# Building a nanobody interface on LSm4, one substitution at a time

A tryptophan dominates this site. It lies in a loop of the target, the U6 snRNA-associated Sm-like protein LSm4 from flowering plants (Mesangiospermae), and much of the binder's apolar surface gathers around it. The binder is a nanobody, a single antibody domain that reaches its target mainly through three loops, CDR1, CDR2 and CDR3.

No one has measured binding here: every structure and every effect described below comes from a structure prediction model.

Target sequence: MLPLSLLKTAQGHPMLVELKNGETYNGHLVNCDTWMNIHLREVICTSKDGDKFWRMPECYIRGNTIKYLRVPDEVIDKVQEETSKSRSGLS
Starting nanobody: QVQLQESGGGLVAAGGSLRLSCAASGNISSFTSMGWYRQAPGKERELVASIYGNTYTDYADSVKGRFTISRDNAKNTVYLAMASLKPEDTAVYYCAALKVEVRRVPGFQIGISDYWGQGTQVTVSS

Here is the predicted structure of the unmutated complex.
């Protein structure tokens, strides 16, 4: 499974983005591209020490600043369902 | 240990064509994405074209219809065919690649590593 297909399935779902600088962004995935640039809405950014946070209506995060992305378990189940159905029809 | 080597840059008249090549070496067969960025003097590096997997391509609006990215899987080489070149296409062109790793944790964890070549100069004379 290609990572972009996973991320496209995650659209509209919560996402945590941990940056290389230690900041974290929690929001809902609006869109992404093949370089893992991420557009989030309804965002809470937390400092690396966890002692400060900001609210933003949306933000764009460049893929090369990202250490890790995390998506919730419900996205896993949705990807598995779509993969099983697509194998019988191939998309 | 991944190495990317660009070639094919040079000087060309406006309206002309060039083809850039990016050869990957080492253990590169697992790259998820490869593509081209460019940086003109005094400007930020910008994405020009990318290929994701074998067939999914994306382009900057400024080059759509003029540039074509392609990949030769047997050679692990990515090409950028540039046509109808304009003076504003003048830049150092960088080959770039992503290795994207997906891990099953509570949810998914998606790790990102990027790799870059040294750059090749493209100069379009007016």
């Amino acid at each position: 499974m290609l990572p972009l297909s996973l991320l496209k399935t995650a659209q509209g779902h919560p996402m945590l983005v941990e940056l290389k600088n230690g900041e974290t962004y929690n929001g809902h995935l609006v869109n992404c591209d093949t370089w893992m640039n991420i557009h989030l809405r309804e965002v809470i950014c937390t400092s690396k020490d966890g002692d400060k946070f900001w609210r933003m209506p949306e933000c764009y995060i460049r893929g090369n600043t990202i250490k890790y992305l995390r998506v919730p378990d419900e996205v896993i189940d949705k990807v598995q369902e779509e993969t099983s159905k697509s194998r019988s029809g191939l998309s | 240990q991944v190495q990317l080597q660009e070639s094919g840059g040079g000087l060309v008249a406006a309206g002309g064509s060039l083809r850039l090549s990016c050869a990957a070496s080492g253990n590169i067969s697992s790259f998820t994405s490869m593509g081209w960025y460019r940086q003109a003097p005094g400007k930020e590096r910008e994405l020009v074209a990318s290929i994701y997997g074998n067939t999914y391509t994306d382009y900057a609006d400024s080059v759509k219809g003029r540039f074509t990215i392609s990949r030769d899987n047997a050679k692990n080489t990515v090409y950028l065919a540039m046509a109808s070149l304009k003076p504003e296409d003048t830049a150092v062109y960088y080959c770039a690649a992503l290795k994207v790793e997906v891990r099953r944790v509570p949810g998914f964890q998606i790790g990102i590593s990027d790799y870059w070549g040294q750059g090749t100069q493209v100069t379009v004379s007016s």

Residues are numbered sequentially along each chain, not by an antibody scheme. The tryptophan is the target's W35. In the starting model it is packed by the binder's framework residues Y37 and L47, by S50 in CDR2, and by A96 and L98 in CDR3. Further along CDR3, F108 and I110 pair backbone to backbone with the target strand holding L69 and V71. Each mutant below is compared with the current lead, which at first is the starting nanobody.

## G35Q + Q109F

Benchmarked against the current lead, the G35Q + Q109F mutant is predicted to rank far lower for binding, so neither substitution is kept. In the lead, G35 in CDR1 lies lightly against the target's W35, while Q109 in CDR3 packs on Y68 and hydrogen-bonds to R70. The model finds no trustworthy placement for either new side chain. Phenylalanine's side chain cannot hydrogen-bond to R70 as glutamine's does, which may contribute, but the pair cannot be untangled.

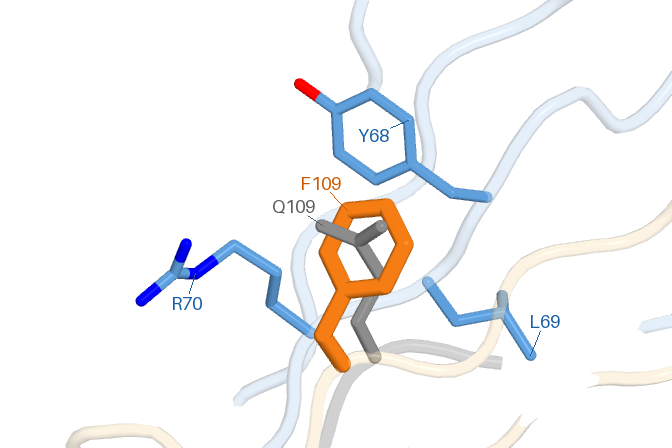
Q109F near the target's Y68, L69 and R70, with the old side chain in gray, the new one in orange and the target's residues in blue. These views use one predicted model apiece and draw its polar contacts as dashes; some don't hold up in repeat predictions, and the text doesn't count them.

## S33A

If I had to sum up S33A in a word, it'd be worse, as the model sees it, and S33 stays. In CDR1, the S33 side chain hydrogen-bonds to the backbone of the target's T34. Alanine only grazes that residue. Since this is a lone substitution, the likely reason is simple: the hydroxyl is gone, and its hydrogen bond with it.

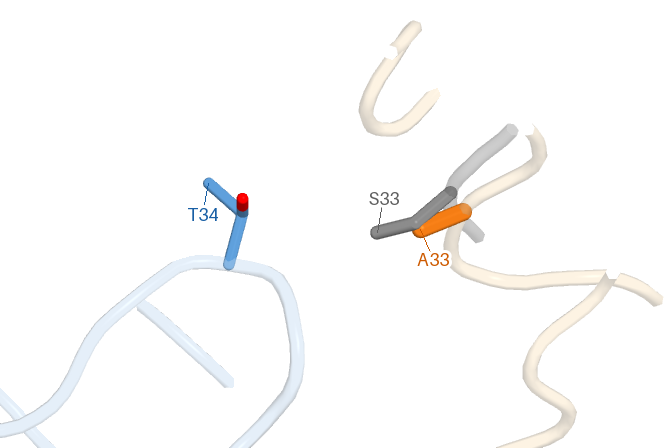
S33A beside the target's T34.

## S33T + I112L

Relative to the current lead, S33T + I112L is predicted to make the nanobody a better binder of the target, and both substitutions carry forward. T33 keeps the side-chain hydrogen bond to the backbone of T34 and also packs on W35. In CDR3, L112 still sits against the target's M36 and I66, as isoleucine did, and now forms a backbone-to-backbone hydrogen bond with K67. Threonine's extra methyl group probably helps it reach W35, but the gain belongs to the pair.

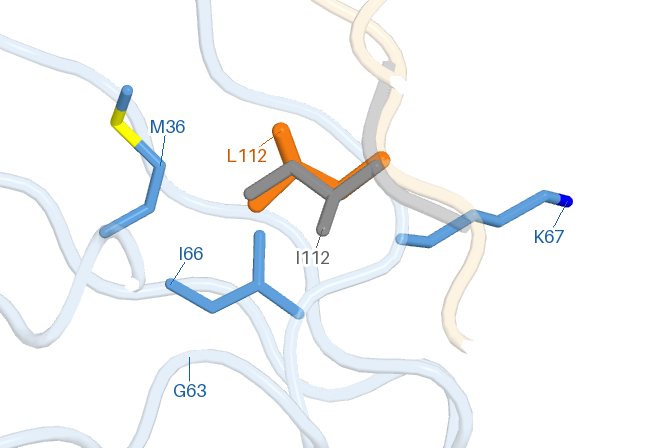
I112L with the target's M36, G63, I66 and K67.

## V100A

The V100A mutant should, by the model's estimate, bind the target far less avidly than the current lead, so V100 stays. This CDR3 residue packs on the target's P3, and alanine still does. Nearby, F31 even picks up L2, and V102 picks up P3. The contact list therefore doesn't account for so large a drop; the smaller side chain perhaps fills the space less well.

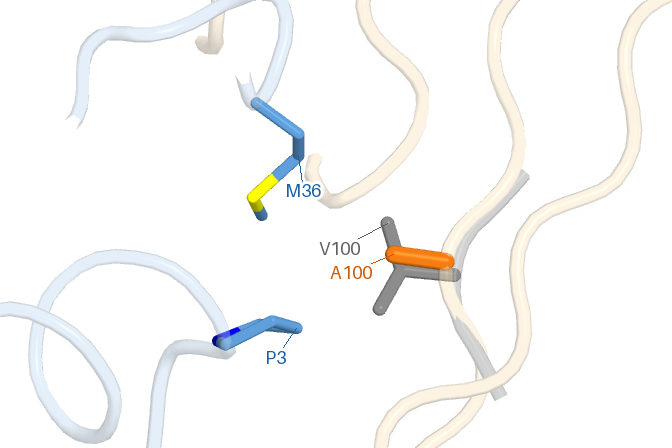
V100A near the target's P3 and M36.

## P106R + F108V

With P106R + F108V in place, the target is engaged about as well as by the current lead, according to the prediction, and neither substitution is adopted. Both lie in CDR3. R106 gains a hydrogen bond from its backbone to the target's R70, where proline made only slight contact. V108 keeps the backbone pairing with V71 and packs on V71 and I76. R104 forms a salt bridge with D73, yet G107 loses its backbone hydrogen bond to that same residue. Gains and losses may roughly cancel.

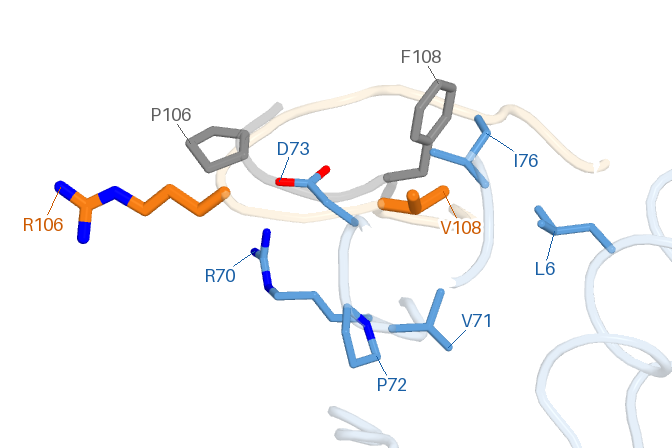
P106R and F108V with the target's L6, R70, V71, P72, D73 and I76.

## G111I

Benchmarked against the current lead, the G111I mutant is predicted to rank about equally for binding, and G111 is retained. This CDR3 position has only glancing contact with the target's K67 and Y68, and isoleucine's is no firmer. Q109 does lose its hydrogen bond to R70. Added bulk probably matters little where the contact is so light.

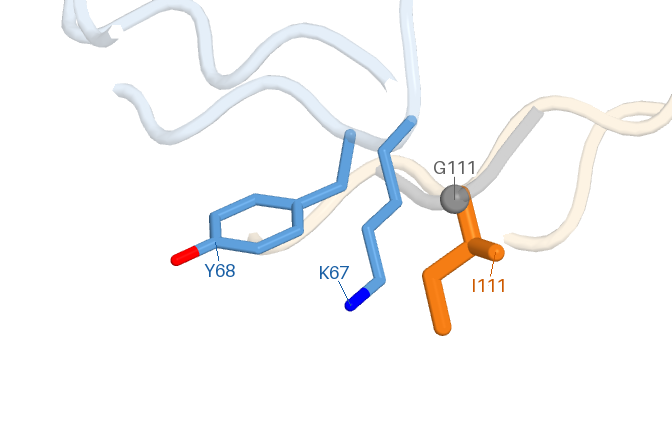
G111I beside the target's K67 and Y68.

## M34R + Y52H

If I had to sum up M34R + Y52H in a word, it'd be worse, and by a wide margin in the model's ranking; M34 and Y52 remain. In CDR2, Y52 packs on the target's L4 and T34, and its side chain hydrogen-bonds to the backbone of L4. H52 packs on L2, L4 and T34 but loses that bond. In CDR1, residue 34 brushes W35 before and after. The lost hydrogen bond and arginine's charge beside an aromatic residue are both plausible culprits, and this mutant can't separate them.

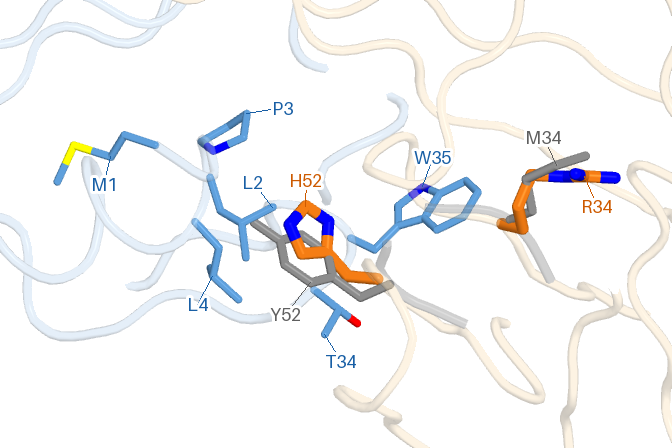
M34R and Y52H with the target's M1, L2, P3, L4, T34 and W35.

## M34V + F108V

Relative to the current lead, M34V + F108V is predicted to make the nanobody a better binder of the target, and both substitutions carry forward. V34 touches W35 as lightly as methionine did. V108 holds the backbone pairing with V71 and packs on V71 as well as I76, while R104 gains a salt bridge with the target's D73. That added charge pairing may help. F108V was roughly neutral alongside P106R, so its own share here is unclear.

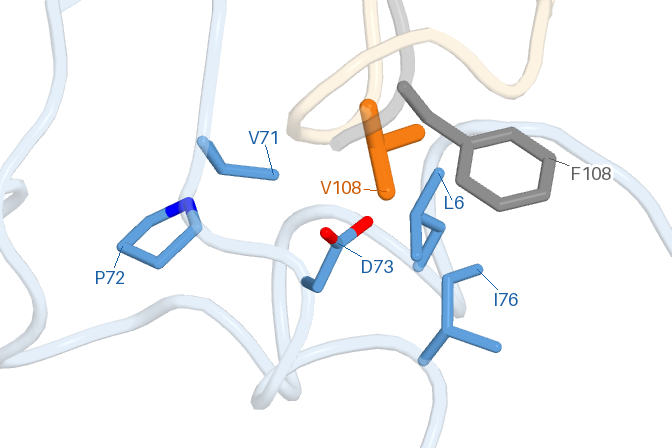
F108V with the target's L6, V71, P72, D73 and I76.

## T33L + A96M

The T33L + A96M mutant should, on the model's reckoning, bind the target far less avidly than the current lead, so T33 and A96 stay. L33 still packs on W35 but loses the hydrogen bond to the backbone of T34. At the base of CDR3, A96 packs on W35, whereas M96 finds no steady partner. The disturbance spreads: L98 lets go of W35 and M36, and D114 of N64. Methionine's size may be displacing its neighbours, though T33L changed too.

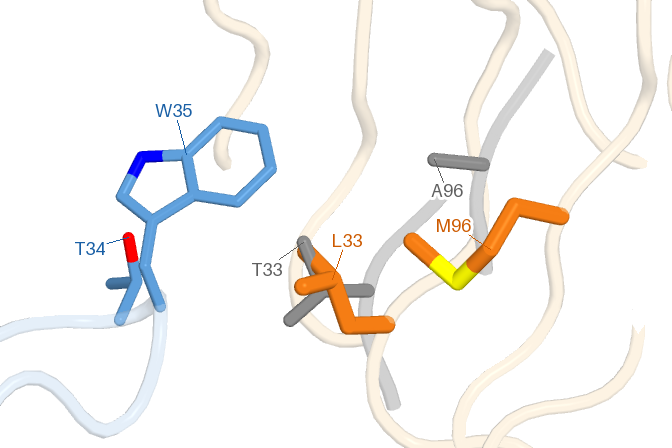
T33L and A96M near the target's T34 and W35.

## G107I

With G107I in place, the target is predicted to be engaged far worse than by the current lead, and G107 is kept. In CDR3, this glycine's backbone hydrogen-bonds to the target's D73. Isoleucine loses that bond and packs on R70 instead. The same bond was also missing from the roughly neutral P106R + F108V mutant, so its loss alone is a weak explanation. More likely, a bulky side chain fits poorly here.

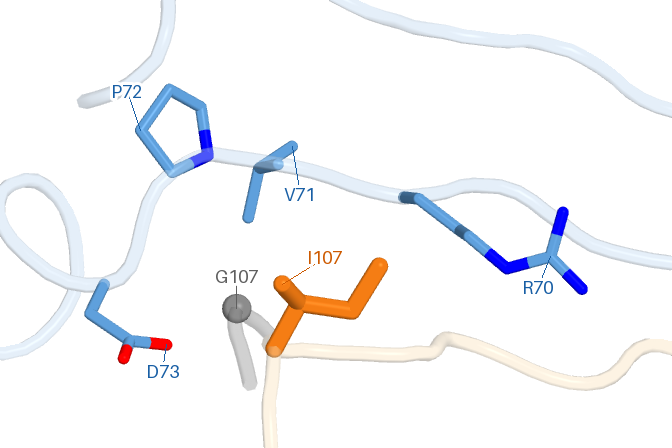
G107I with the target's R70, V71, P72 and D73.

## P106N + L112P

Benchmarked against the current lead, the P106N + L112P mutant is predicted to rank lower for binding, and neither substitution is kept. P112 still packs on the target's M36 and I66 but loses the backbone pairing with K67, and G107 loses its hydrogen bond to D73. N106 has only faint contact with R70. T33 gains packing on T34, and V100 and I110 gain packing on M36. The new apolar contacts apparently don't repay the lost hydrogen bonds, whichever substitution is to blame.

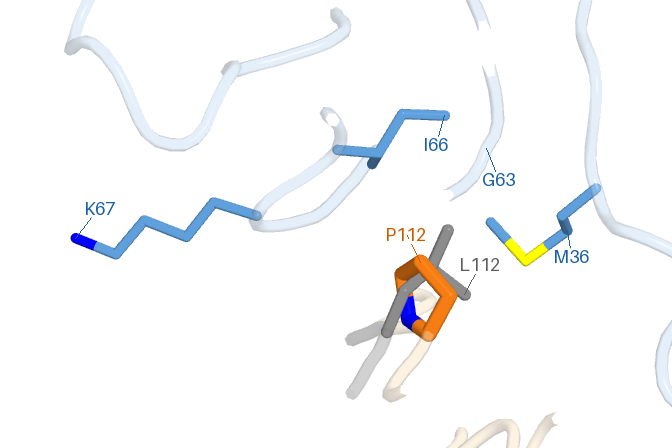
L112P with the target's M36, G63, I66 and K67.

## G35W + L112V

If I had to sum up G35W + L112V in a word, it'd be worse, with a large predicted drop; G35 and L112 stay. The model offers no reliable position for either new residue, so there are no new contacts to interpret. Tryptophan is vastly larger than glycine, and crowding next to the target's W35 is a reasonable suspicion, but L112V may share the blame.

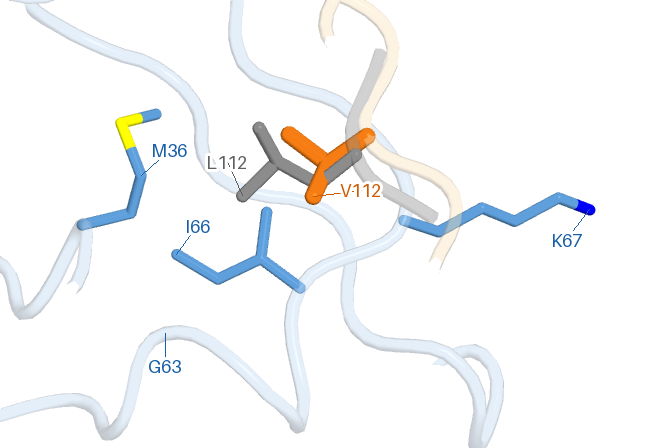
L112V with the target's M36, G63, I66 and K67.

## A97E + L112M

Relative to the current lead, A97E + L112M is predicted to make the nanobody a far poorer binder of the target, and neither substitution is adopted. A97 in CDR3 touches W35 only lightly, while L112 packs on M36 and I66 and pairs with K67. Again the modelled placement can't be trusted. A charged glutamate facing an aromatic, largely apolar patch may be costly, though the pair hides which change matters.

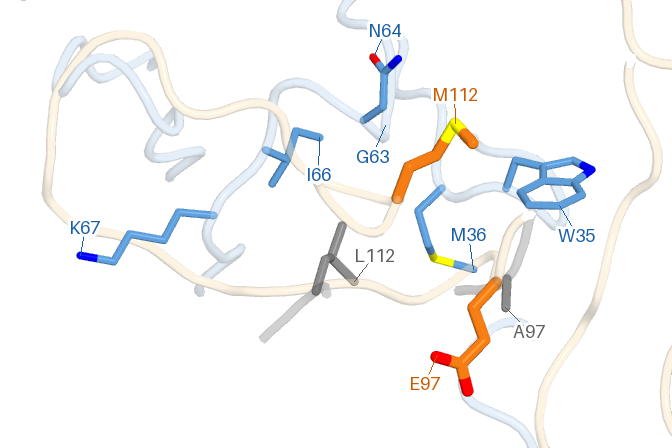
A97E and L112M laid onto the earlier design's pose, with the target's W35, M36, G63, N64, I66 and K67.

## V100I

The V100I mutant should, in the model's view, bind the target less avidly than the current lead, so V100 stays again. I100 packs on P3, as valine does, and reaches M36 too, but D114 loses its packing on N64. An extra contact isn't automatically a gain. With alanine also ranked lower at this position, valine's size seems to suit the space best.

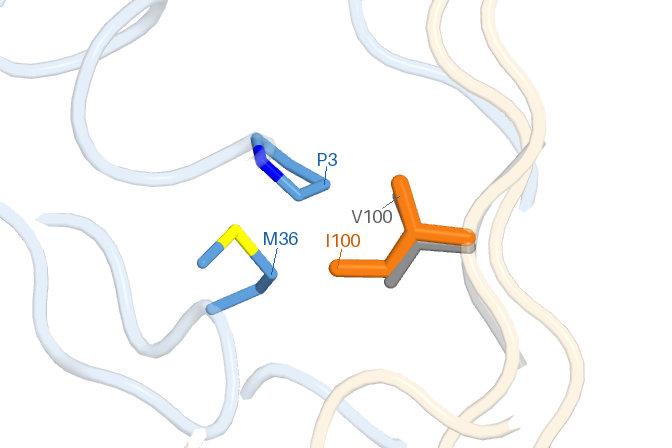
V100I near the target's P3 and M36.

## T33N

With T33N in place, the target is predicted to be engaged worse than by the current lead, and T33 is retained. On paper N33 looks generous: it keeps the hydrogen bond to the backbone of T34, adds another to T34, and packs on both T34 and W35. The contacts don't explain the drop. One possibility is that asparagine's more polar side chain is less at ease against W35.

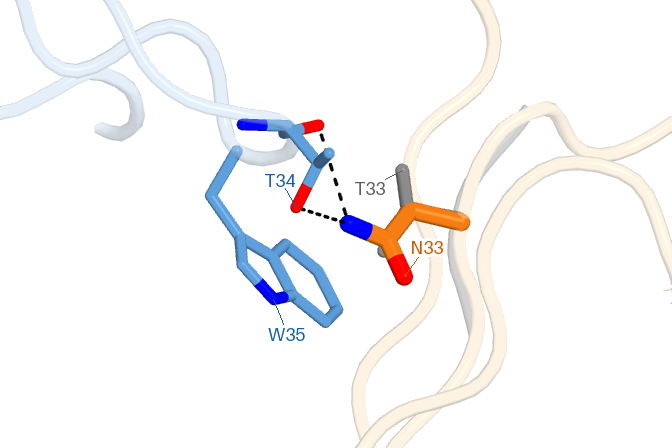
T33N beside the target's T34 and W35.

## G35N + G111I

Benchmarked against the current lead, the G35N + G111I mutant is predicted to rank far lower for binding, and both glycines stay. Neither new side chain has a dependable modelled position. G111I alone was roughly neutral in an earlier lead, so suspicion falls on G35N. Larger residues at position 35 have now accompanied a large drop each time, which suggests little spare room there.

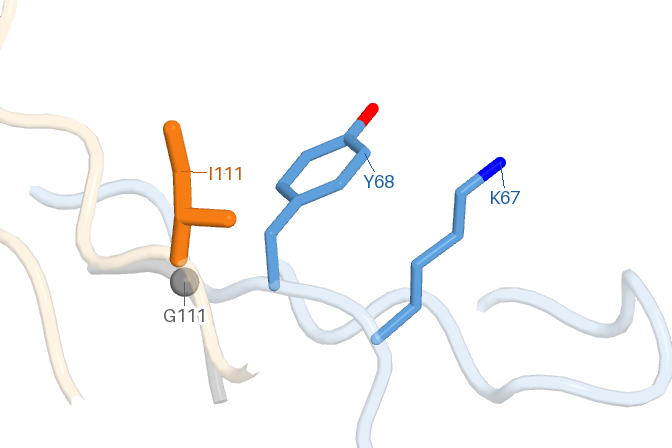
G111I beside the target's K67 and Y68.

## D114Y

If I had to sum up D114Y in a word, it'd be better, again as a prediction, and Y114 joins the lead. Near the end of CDR3, D114 forms a salt bridge with the target's K20 and packs on N64. Tyrosine gives up the salt bridge. In return, its side chain hydrogen-bonds to the backbone of W35 and G63 and packs on G63 and N64. Its larger, aromatic side chain, still able to hydrogen-bond, probably makes the exchange worthwhile.

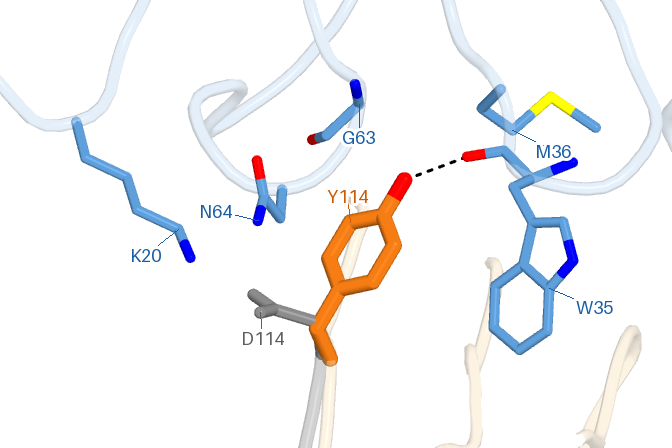
D114Y with the target's K20, W35, M36, G63 and N64.

## The design that emerges

The best design overall is this last lead, carrying S33T, M34V, F108V, I112L and D114Y. It is predicted to bind far better than the starting nanobody, and the model is confident in its interface.

Final nanobody: QVQLQESGGGLVAAGGSLRLSCAASGNISSFTTVGWYRQAPGKERELVASIYGNTYTDYADSVKGRFTISRDNAKNTVYLAMASLKPEDTAVYYCAALKVEVRRVPGVQIGLSYYWGQGTQVTVSS

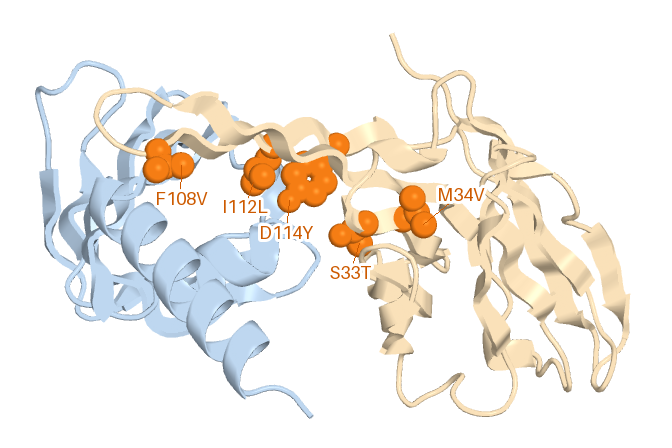
The whole final complex, with the target in pale blue, the nanobody in pale orange and the side chains that differ from the start as orange spheres.

## What this target wants from a binder

Around the target's W35, the predictions favor a compact, mostly apolar surface. Y37, L47, A96 and L98 supply much of it, though only A96 was varied, and only alongside T33L. Position 33 favors a small side chain with a hydroxyl group, which can hydrogen-bond to the backbone of T34. Alanine and asparagine both rank lower, so the hydrogen bond looks useful but not sufficient.

Some positions appear to want a particular size. Valine is favored at 100 over both alanine and isoleucine. Glycine is favored at 107, and probably at 35, where every larger residue tried came with a second substitution. G111 is more forgiving.

Along the target strand from K67 to V71, the predictions favor keeping CDR3's backbone pairing, with apolar side chains at 108, 110 and 112. Leucine at 112 is the best-supported choice, but all the evidence there comes from pairs. Valine at 108 is compatible with a strong design, not proven to improve one. Tyrosine at 114 has clearer support, having been tested alone: it reaches the backbone of W35 and G63.

Finally, the predictions advise against bulk at the tight glycines, and urge caution with charge at 34 or 97, close to W35, and with replacing Y52 or Q109. Those last warnings rest on paired substitutions, so treat them as suspicions worth testing singly.